# Recognition of an Xre-like antitoxin by a helical minibinder

A surface that mixes exposed hydrocarbon with charged groups poses a double problem: its partner must cover the nonpolar side chains while compensating any polar group that it deprives of water. The target here, an antitoxin Xre-like helix-turn-helix domain-containing protein from Bacteroidota, presented such a surface to a 72-residue minibinder built from two helices. All structures were computed, and every effect on binding was a prediction drawn from them, not a measurement.

Target sequence: MFILIGSKLKKFISNFEKIRIFRNSISFVMKTVAQPGSNLKSKFNHIDMDSNFSIVLSARKGLHTKVFYDFAEAIKMPERRLAAIMNVSARTISNYKEAQKTLEPLYGEHLLKLISLFEKGEELFGTIDEFNYWLQKPFWNSTEKPSDWLTTGGGVDFLSEELNKMAEGYPG

Starting binder: SPEEELEAFLAEKEAELEELAALHQELRELSRKLPPDDPKRMAYIRAQSRIRKLIPRLAPKFLRRAEEMGAQ

The two are predicted to dock like this:
């Protein structure tokens, strides 16, 4: 009786360990293919960006300048390049930071559109690195590339719609 | 034996998940060679996204089945 109980417990512990190892294999596989929505979306989940309406409202409230720096870091973009995309000088952004000011609504709106686009890009491409790679590759028979469209709100909207088409064009 | 059946099941499902990951990486490399607006690149990116969504749908089912088999 007690020997059989100990044997069943030993088998249960062994099976539990095998299942635990398999769970770790799943985690490894997910990291290999770059888990969707893991880093960028979670970093900015405190800001409502679900629609253009939400973006406008969030920008009008006054977006904290820290968001600019957090975003630049998260997408591995030099701060001077992000400022150039937003049509604002690096000194202007630095002055906002030093004065602990919120971004002007126009800059805030553009930044939130960029964050929303990159969240979508990370989800579709699996990683920020893959989305950045896509952004830098020229269009067919052109010197123009997707990253050239980031400098205006309308350009960001265009890219966002292109990503929606890629996702919605699910074959079938 | 039940333990052998569990091991075979886990090995099979691990191999299937690894094949999906390998296919994903092959599609990524193929897509990187094409312009952003090429329809084939778009199809390869969609296929990659489908694989990334498929794995988290399958994994809980595999785990639940494995737990059932291990409780025998």
């Amino acid at each position: 009786m007690f020997i059989l109980i100990g044997s069943k417990l030993k088998k249960f512990i062994s099976n539990f360990e095998k299942i635990r190892i398999f769970r770790n294999s799943i985690s490894f596989v997910m990291k290999t293919v770059a888990q969707p929505g893991s880093n960028l979306k979670s970093k900015f989940n405190h800001i409502d960006m679900d629609s253009n309406f939400s973006i406008v409202l969030s920008a009008r409230k006054g977006l904290h300048t820290k968001v600019f720096y957090d975003f630049a870091e998260a997408i591995k973009m030099p701060e001077r390049r992000l400022a150039a995309i937003m049509n604002v000088s690096a000194r202007t952004i630095s002055n906002y930071k030093e004065a602990q000011k919120t971004l002007e609504p126009l800059y805030g709106e553009h930044l939130l559109k960029l964050i929303s686009l990159f969240e979508k890009g990370e989800e579709l491409f699996g990683t920020i690195d893959e989305f950045n790679y896509w952004l830098q590759k020229p269009f067919w028979n052109s010197t123009e590339k997707p990253s050239d469209w980031l400098t205006t709100g309308g350009g960001v909207d265009f890219l966002s719609e292109e990503l929606n088409k890629m996702a919605e064009g699910y074959p079938g | 034996s039940p333990e052998e059946e569990l091991e075979a099941f886990l090995a099979e499902k691990e191999a299937e998940l690894e094949e999906l990951a390998a296919l994903h990486q092959e599609l990524r490399e193929l897509s990187r060679k094409l312009p952003p607006d090429d329809p084939k690149r778009m199809a390869y990116i969609r296929a990659q996204s489908r694989i990334r969504k498929l794995i988290p749908r399958l994994a809980p089912k595999f785990l639940r089945r494995a737990e059932e088999m291990g409780a025998q």

Both binder helices lay along the target helix spanning Lys11 to Val33, while the region near their connecting loop met a second target patch around Leu124, Glu130 and Met166. Each trial made substitutions in the reference, meaning the best binder so far, and was compared with it.

Trial 1. R52Y was predicted to destabilize the complex. Arg52, in the binder's second helix, had rested against target Val33 and hydrogen-bonded to the backbone of target Glu123 and Leu124, joining the two patches. Tyrosine contacted target Val33 and Ala34 but made neither bond, suggesting that packing could not replace the guanidinium donors.

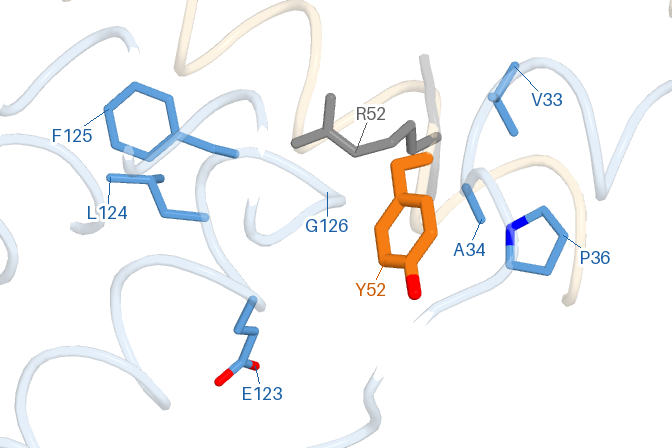
R52Y near target Val33, Ala34, Glu123 and Leu124, with the old side chain gray, the new one orange and target residues blue. Dashes in these pictures mark polar contacts in a single prediction; the discussion ignores those that don't recur across predictions.

Trial 2. Computed binding went down sharply with E7K+R41D+R50K+R52D. No reliable pose emerged, so the new contacts were unknown. Charge reversal probably cost binder Glu7 its salt bridge to target Lys18, and aspartate could not donate the hydrogen bonds of binder Arg52, but no substitution could be singled out.

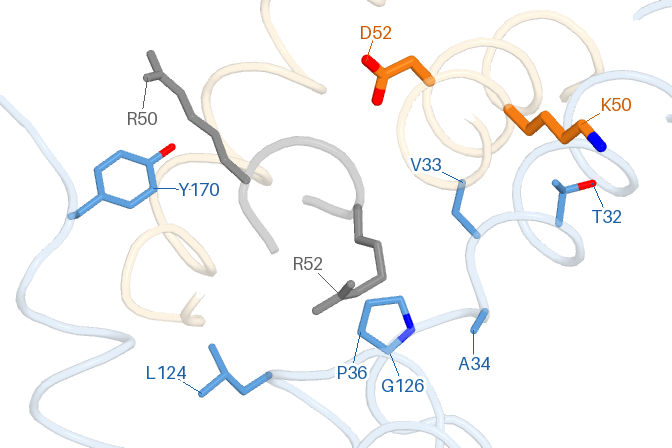
R52D and R50K, with the variant laid onto the reference pose, near target Val33, Leu124 and Tyr170.

Trial 3. With K13V+M42L, predicted affinity decreased. Binder Val13 still met target Phe22, and binder Leu42 still met target Met166. Branched side chains may have fitted less well than the flexible originals, but the unchanged contacts did not explain the loss.

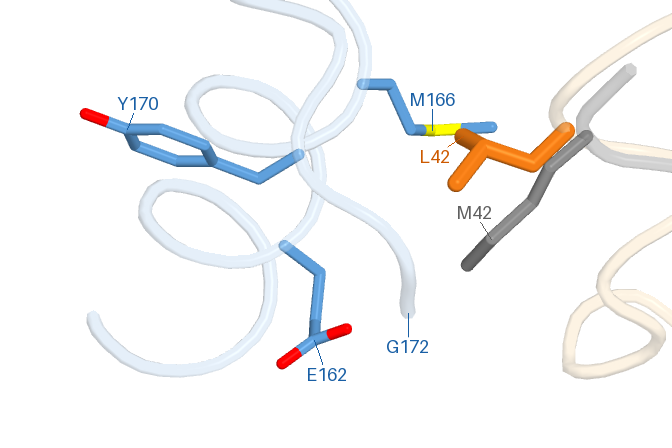
M42L beside target Glu162, Met166 and Tyr170.

Trial 4. I55E lowered computed binding. In the second helix, isoleucine had covered target Val29, Met30 and Val33, whereas glutamate reached only Val33, and several packing contacts elsewhere lapsed. A carboxylate on this nonpolar patch presumably shed water without finding a compensating partner.

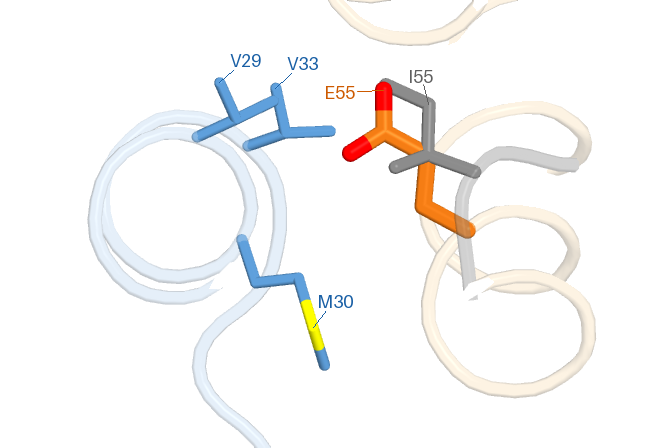
I55E against target Val29, Met30 and Val33.

Trial 5. Predicted affinity decreased with R52I. Isoleucine only grazed target Val33 and Gly126, and the hydrogen bonds to the target backbone disappeared. Neither an aromatic nor an aliphatic residue had matched arginine, which pointed to a need for both its reach and its donor groups.

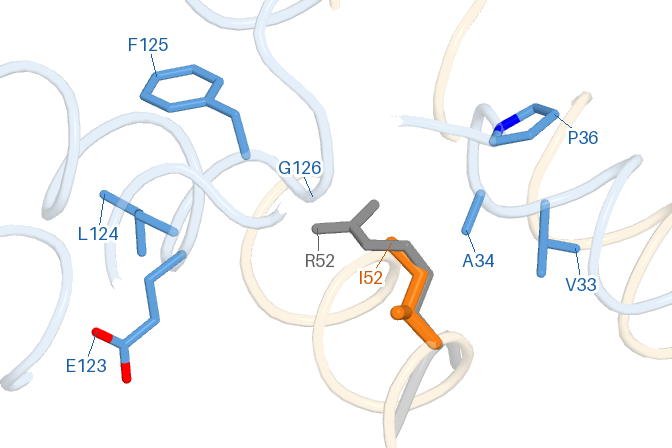
R52I near target Val33, Glu123, Leu124 and Gly126.

Trial 6. E7F+H24Y+A59E+L63N was predicted to destabilize the complex severely. The binder could not be placed with confidence. Its Ala59 and Leu63 had both lain against target Ile26, where polar replacements were plausibly costly. The set also removed the acid paired with target Lys18 and enlarged a residue facing target Val33, so the cause remained unresolved.

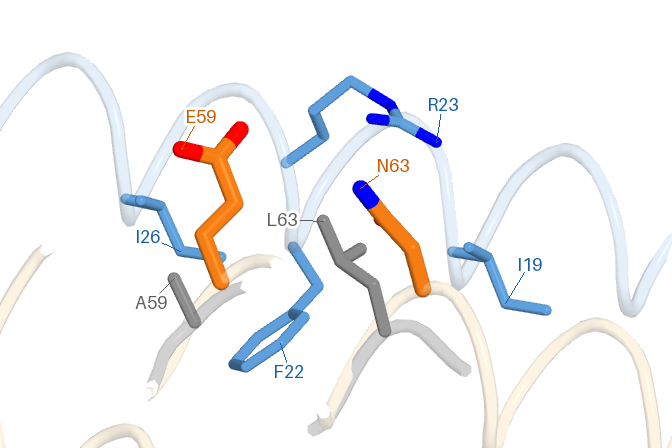
L63N and A59E, with the variant laid onto the reference pose, near target Phe22, Arg23 and Ile26.

Trial 7. L10Q+P36G left predicted affinity essentially unchanged. Binder Gln10 kept leucine's contacts with target Lys18 and Phe22 and added a hydrogen bond to the Lys18 backbone. In the binder loop, Gly36 exchanged proline's contact with target Lys137 for a backbone hydrogen bond to target Trp134. Losses elsewhere, including the bond from binder Glu14 to target Ser25, may have offset these gains.

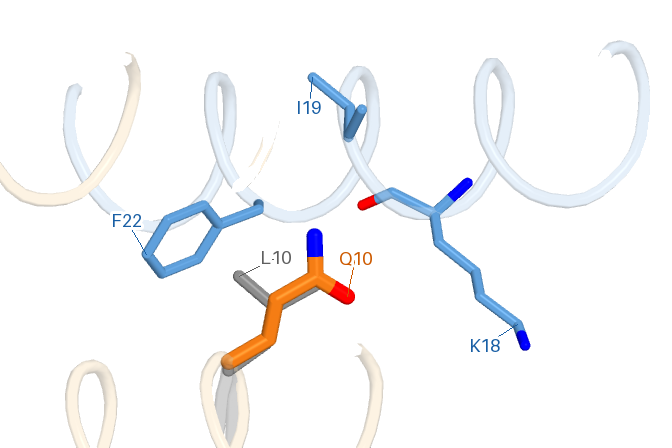
L10Q beside target Lys18, Ile19 and Phe22.

Trial 8. Computed binding went down with E3A+L6E+R46L+E67Q. Binder Glu6 formed a salt bridge with target Lys18, and binder Leu46 added contact with target Leu124. However, positions 3 and 6 no longer packed against target Lys11 and Asn15, and neutral Gln67 gave up the salt bridge to target Arg23. The losses apparently outweighed the gains.

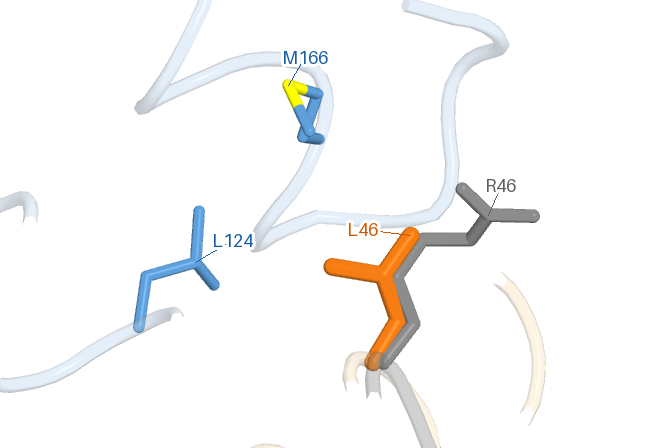
R46L near target Leu124 and Met166, with the old binder laid onto the new pose.

Trial 9. R32Q+R52Y decreased predicted affinity. Glutamine in the first helix could not sustain arginine's salt bridge with target Glu130. Binder Tyr52 now lay against target Met30, Val33 and Glu123 but again lacked the backbone hydrogen bonds. Since R52Y alone had been unfavorable, the cost of R32Q was uncertain.

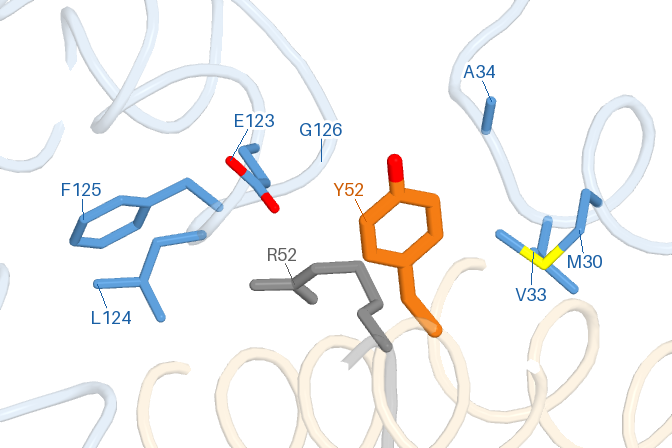
R52Y among target Met30, Val33, Glu123 and Leu124.

Trial 10. With L63Y+A66F, computed binding went down steeply. Binder Leu63 had fitted against target Phe22, Arg23 and Ile26, and binder Ala66 against target Ile19. Two aromatic rings a turn apart may have crowded this junction of helices, although the variant gave no dependable pose in which to check.

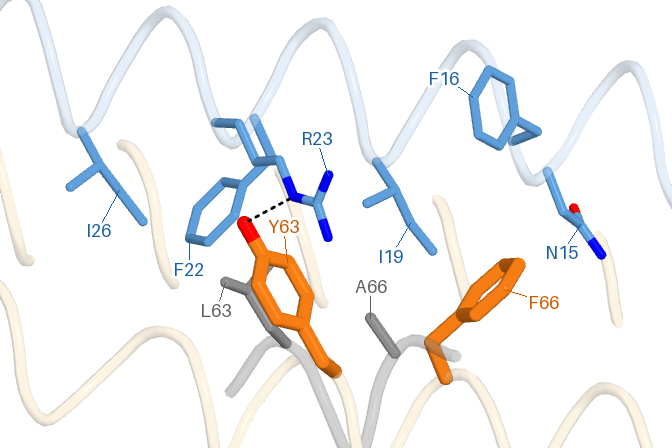
L63Y and A66F near target Ile19, Phe22, Arg23 and Ile26.

Trial 11. L10M+R50K made no appreciable difference to computed binding. Methionine retained leucine's contacts with target Lys18 and Phe22 and also reached Ile19, while neighboring contacts were redistributed. Binder Arg50 had only brushed target Tyr170, and lysine found no lasting partner. Both substitutions preserved the chemical character of their positions.

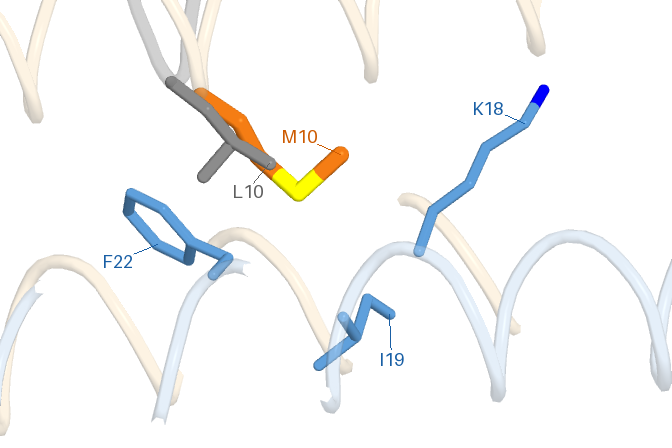
L10M against target Lys18, Ile19 and Phe22.

Trial 12. Predicted affinity held about level with A21G. The alanine, in the first helix, had only skimmed target Val29, Thr32 and Val33, and glycine remained marginal, so the methyl group seemed to contribute little. No substitution had yet been kept, and the starting binder remained the reference.

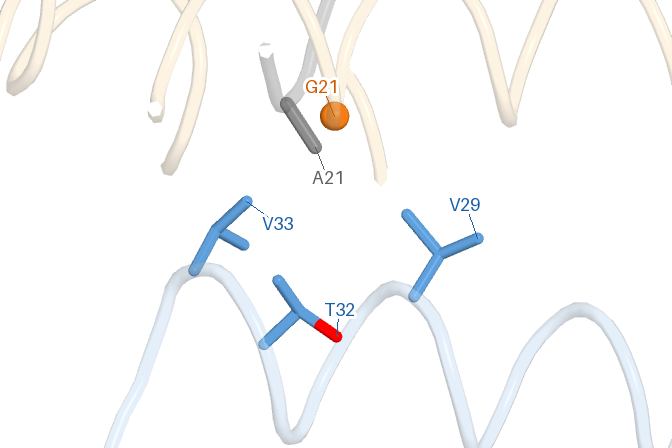
A21G near target Val29, Thr32 and Val33.

Trial 13. P2S+E67D was predicted to stabilize the complex, and the variant became the reference. The shorter binder Asp67 kept the salt bridge to target Arg23 but withdrew from target Ile19, which binder Leu6 now contacted. Binder Ser2 lightly touched target Lys11, whereas proline had lacked a steady partner. With the salt bridge from binder Glu7 also lost, the contacts gave no clear explanation for the gain.

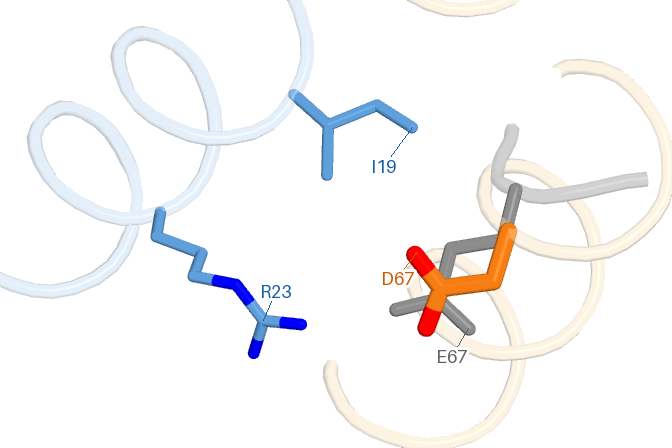
E67D beside target Ile19 and Arg23.

Trial 14. Computed binding went up with L10M+L34Y+S49Y+L63E, and all four were carried forward. Serine at binder position 49 had scarcely reached the second patch, whereas tyrosine spread over target Glu123, Leu124 and Ala167. Binder Glu63 gave up target Phe22 but stayed against Ile26 and the oppositely charged Arg23. Binder Met10 kept the partners that leucine had in the reference, and Tyr34 in the loop made no steady contact. The broader coverage by Tyr49 was a plausible cause, but it was never tested alone.

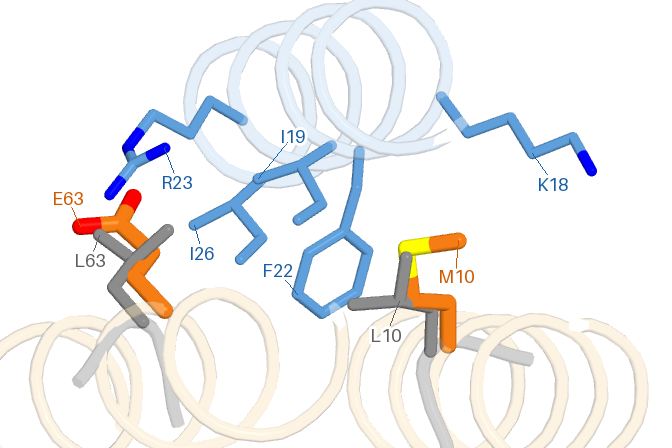
L63E and L10M with target Lys18, Ile19, Phe22, Arg23 and Ile26.

Trial 15. E14L increased predicted affinity and entered the reference. Binder Glu14 had lain against target Phe22 and Ser25, but its hydrogen bond to Ser25 had vanished in the preceding trial. Leucine packed only against Ser25, and no contacts were gained. The benefit may therefore have come from removing an unpaired charge from the interface, or from leucine's strong helical propensity.

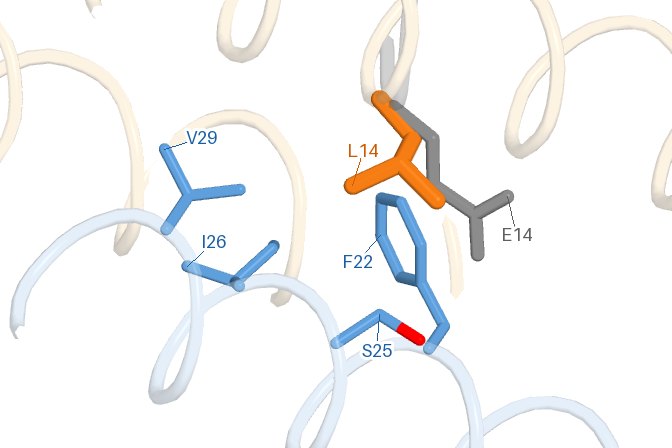
E14L near target Phe22, Ser25, Ile26 and Val29.

Trial 16. E7V+M10S+R46I+D67N was predicted to destabilize the complex greatly and was not kept. The salt bridges to target Lys18 and Arg23 both disappeared, and serine lost methionine's packing against target Lys18, Ile19 and Phe22. Binder Ile46 merely grazed target Met166, whose backbone had accepted a hydrogen bond from arginine. Both patches thus lost contacts, and the individual costs could not be separated.

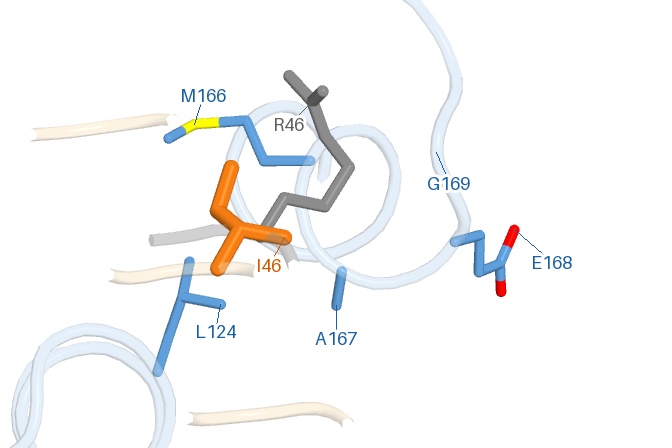
R46I near target Met166, Ala167 and Gly169.

The best design came from trial 15 and carried P2S+L10M+E14L+L34Y+S49Y+L63E+E67D. Its predicted binding was far better than that of the starting binder, and its interface was modeled with confidence.

Final binder: SSEEELEAFMAEKLAELEELAALHQELRELSRKYPPDDPKRMAYIRAQYRIRKLIPRLAPKFERRADEMGAQ

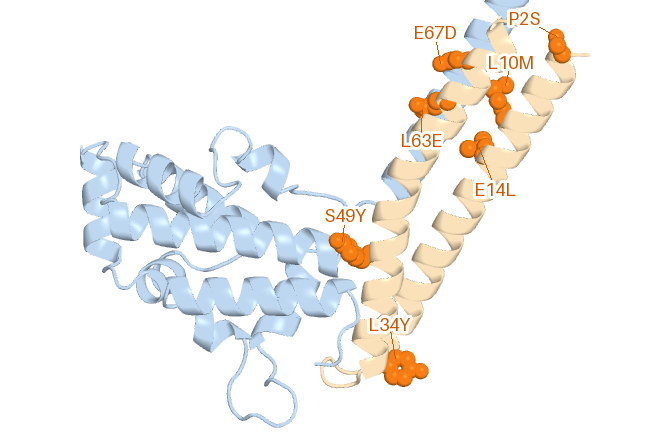
The whole final complex, with the target pale blue, the binder pale orange and side chains that differ from the start as orange spheres.

Along the target helix, the predictions favored a largely nonpolar binder face: methionine or leucine at position 10, leucine at 14 and isoleucine at 55, supported by Leu6, Leu17, Pro56, Phe62 and a small Ala66. Acidic binder residues bordered this face, with Glu7 meeting target Lys18, and Glu63 and Asp67 meeting target Arg23. At the second patch, the clearest preference was for binder Arg52 as a donor to the target backbone. Binder Arg46 played a similar role, and Met42, Ile45 and Tyr49 supplied packing, although none of these was tested singly. The predictions argued against replacing Arg52 or placing an acid at binder position 55 and, less specifically, against paired aromatic rings at 63 and 66 or the removal of several salt bridges and packing contacts at once.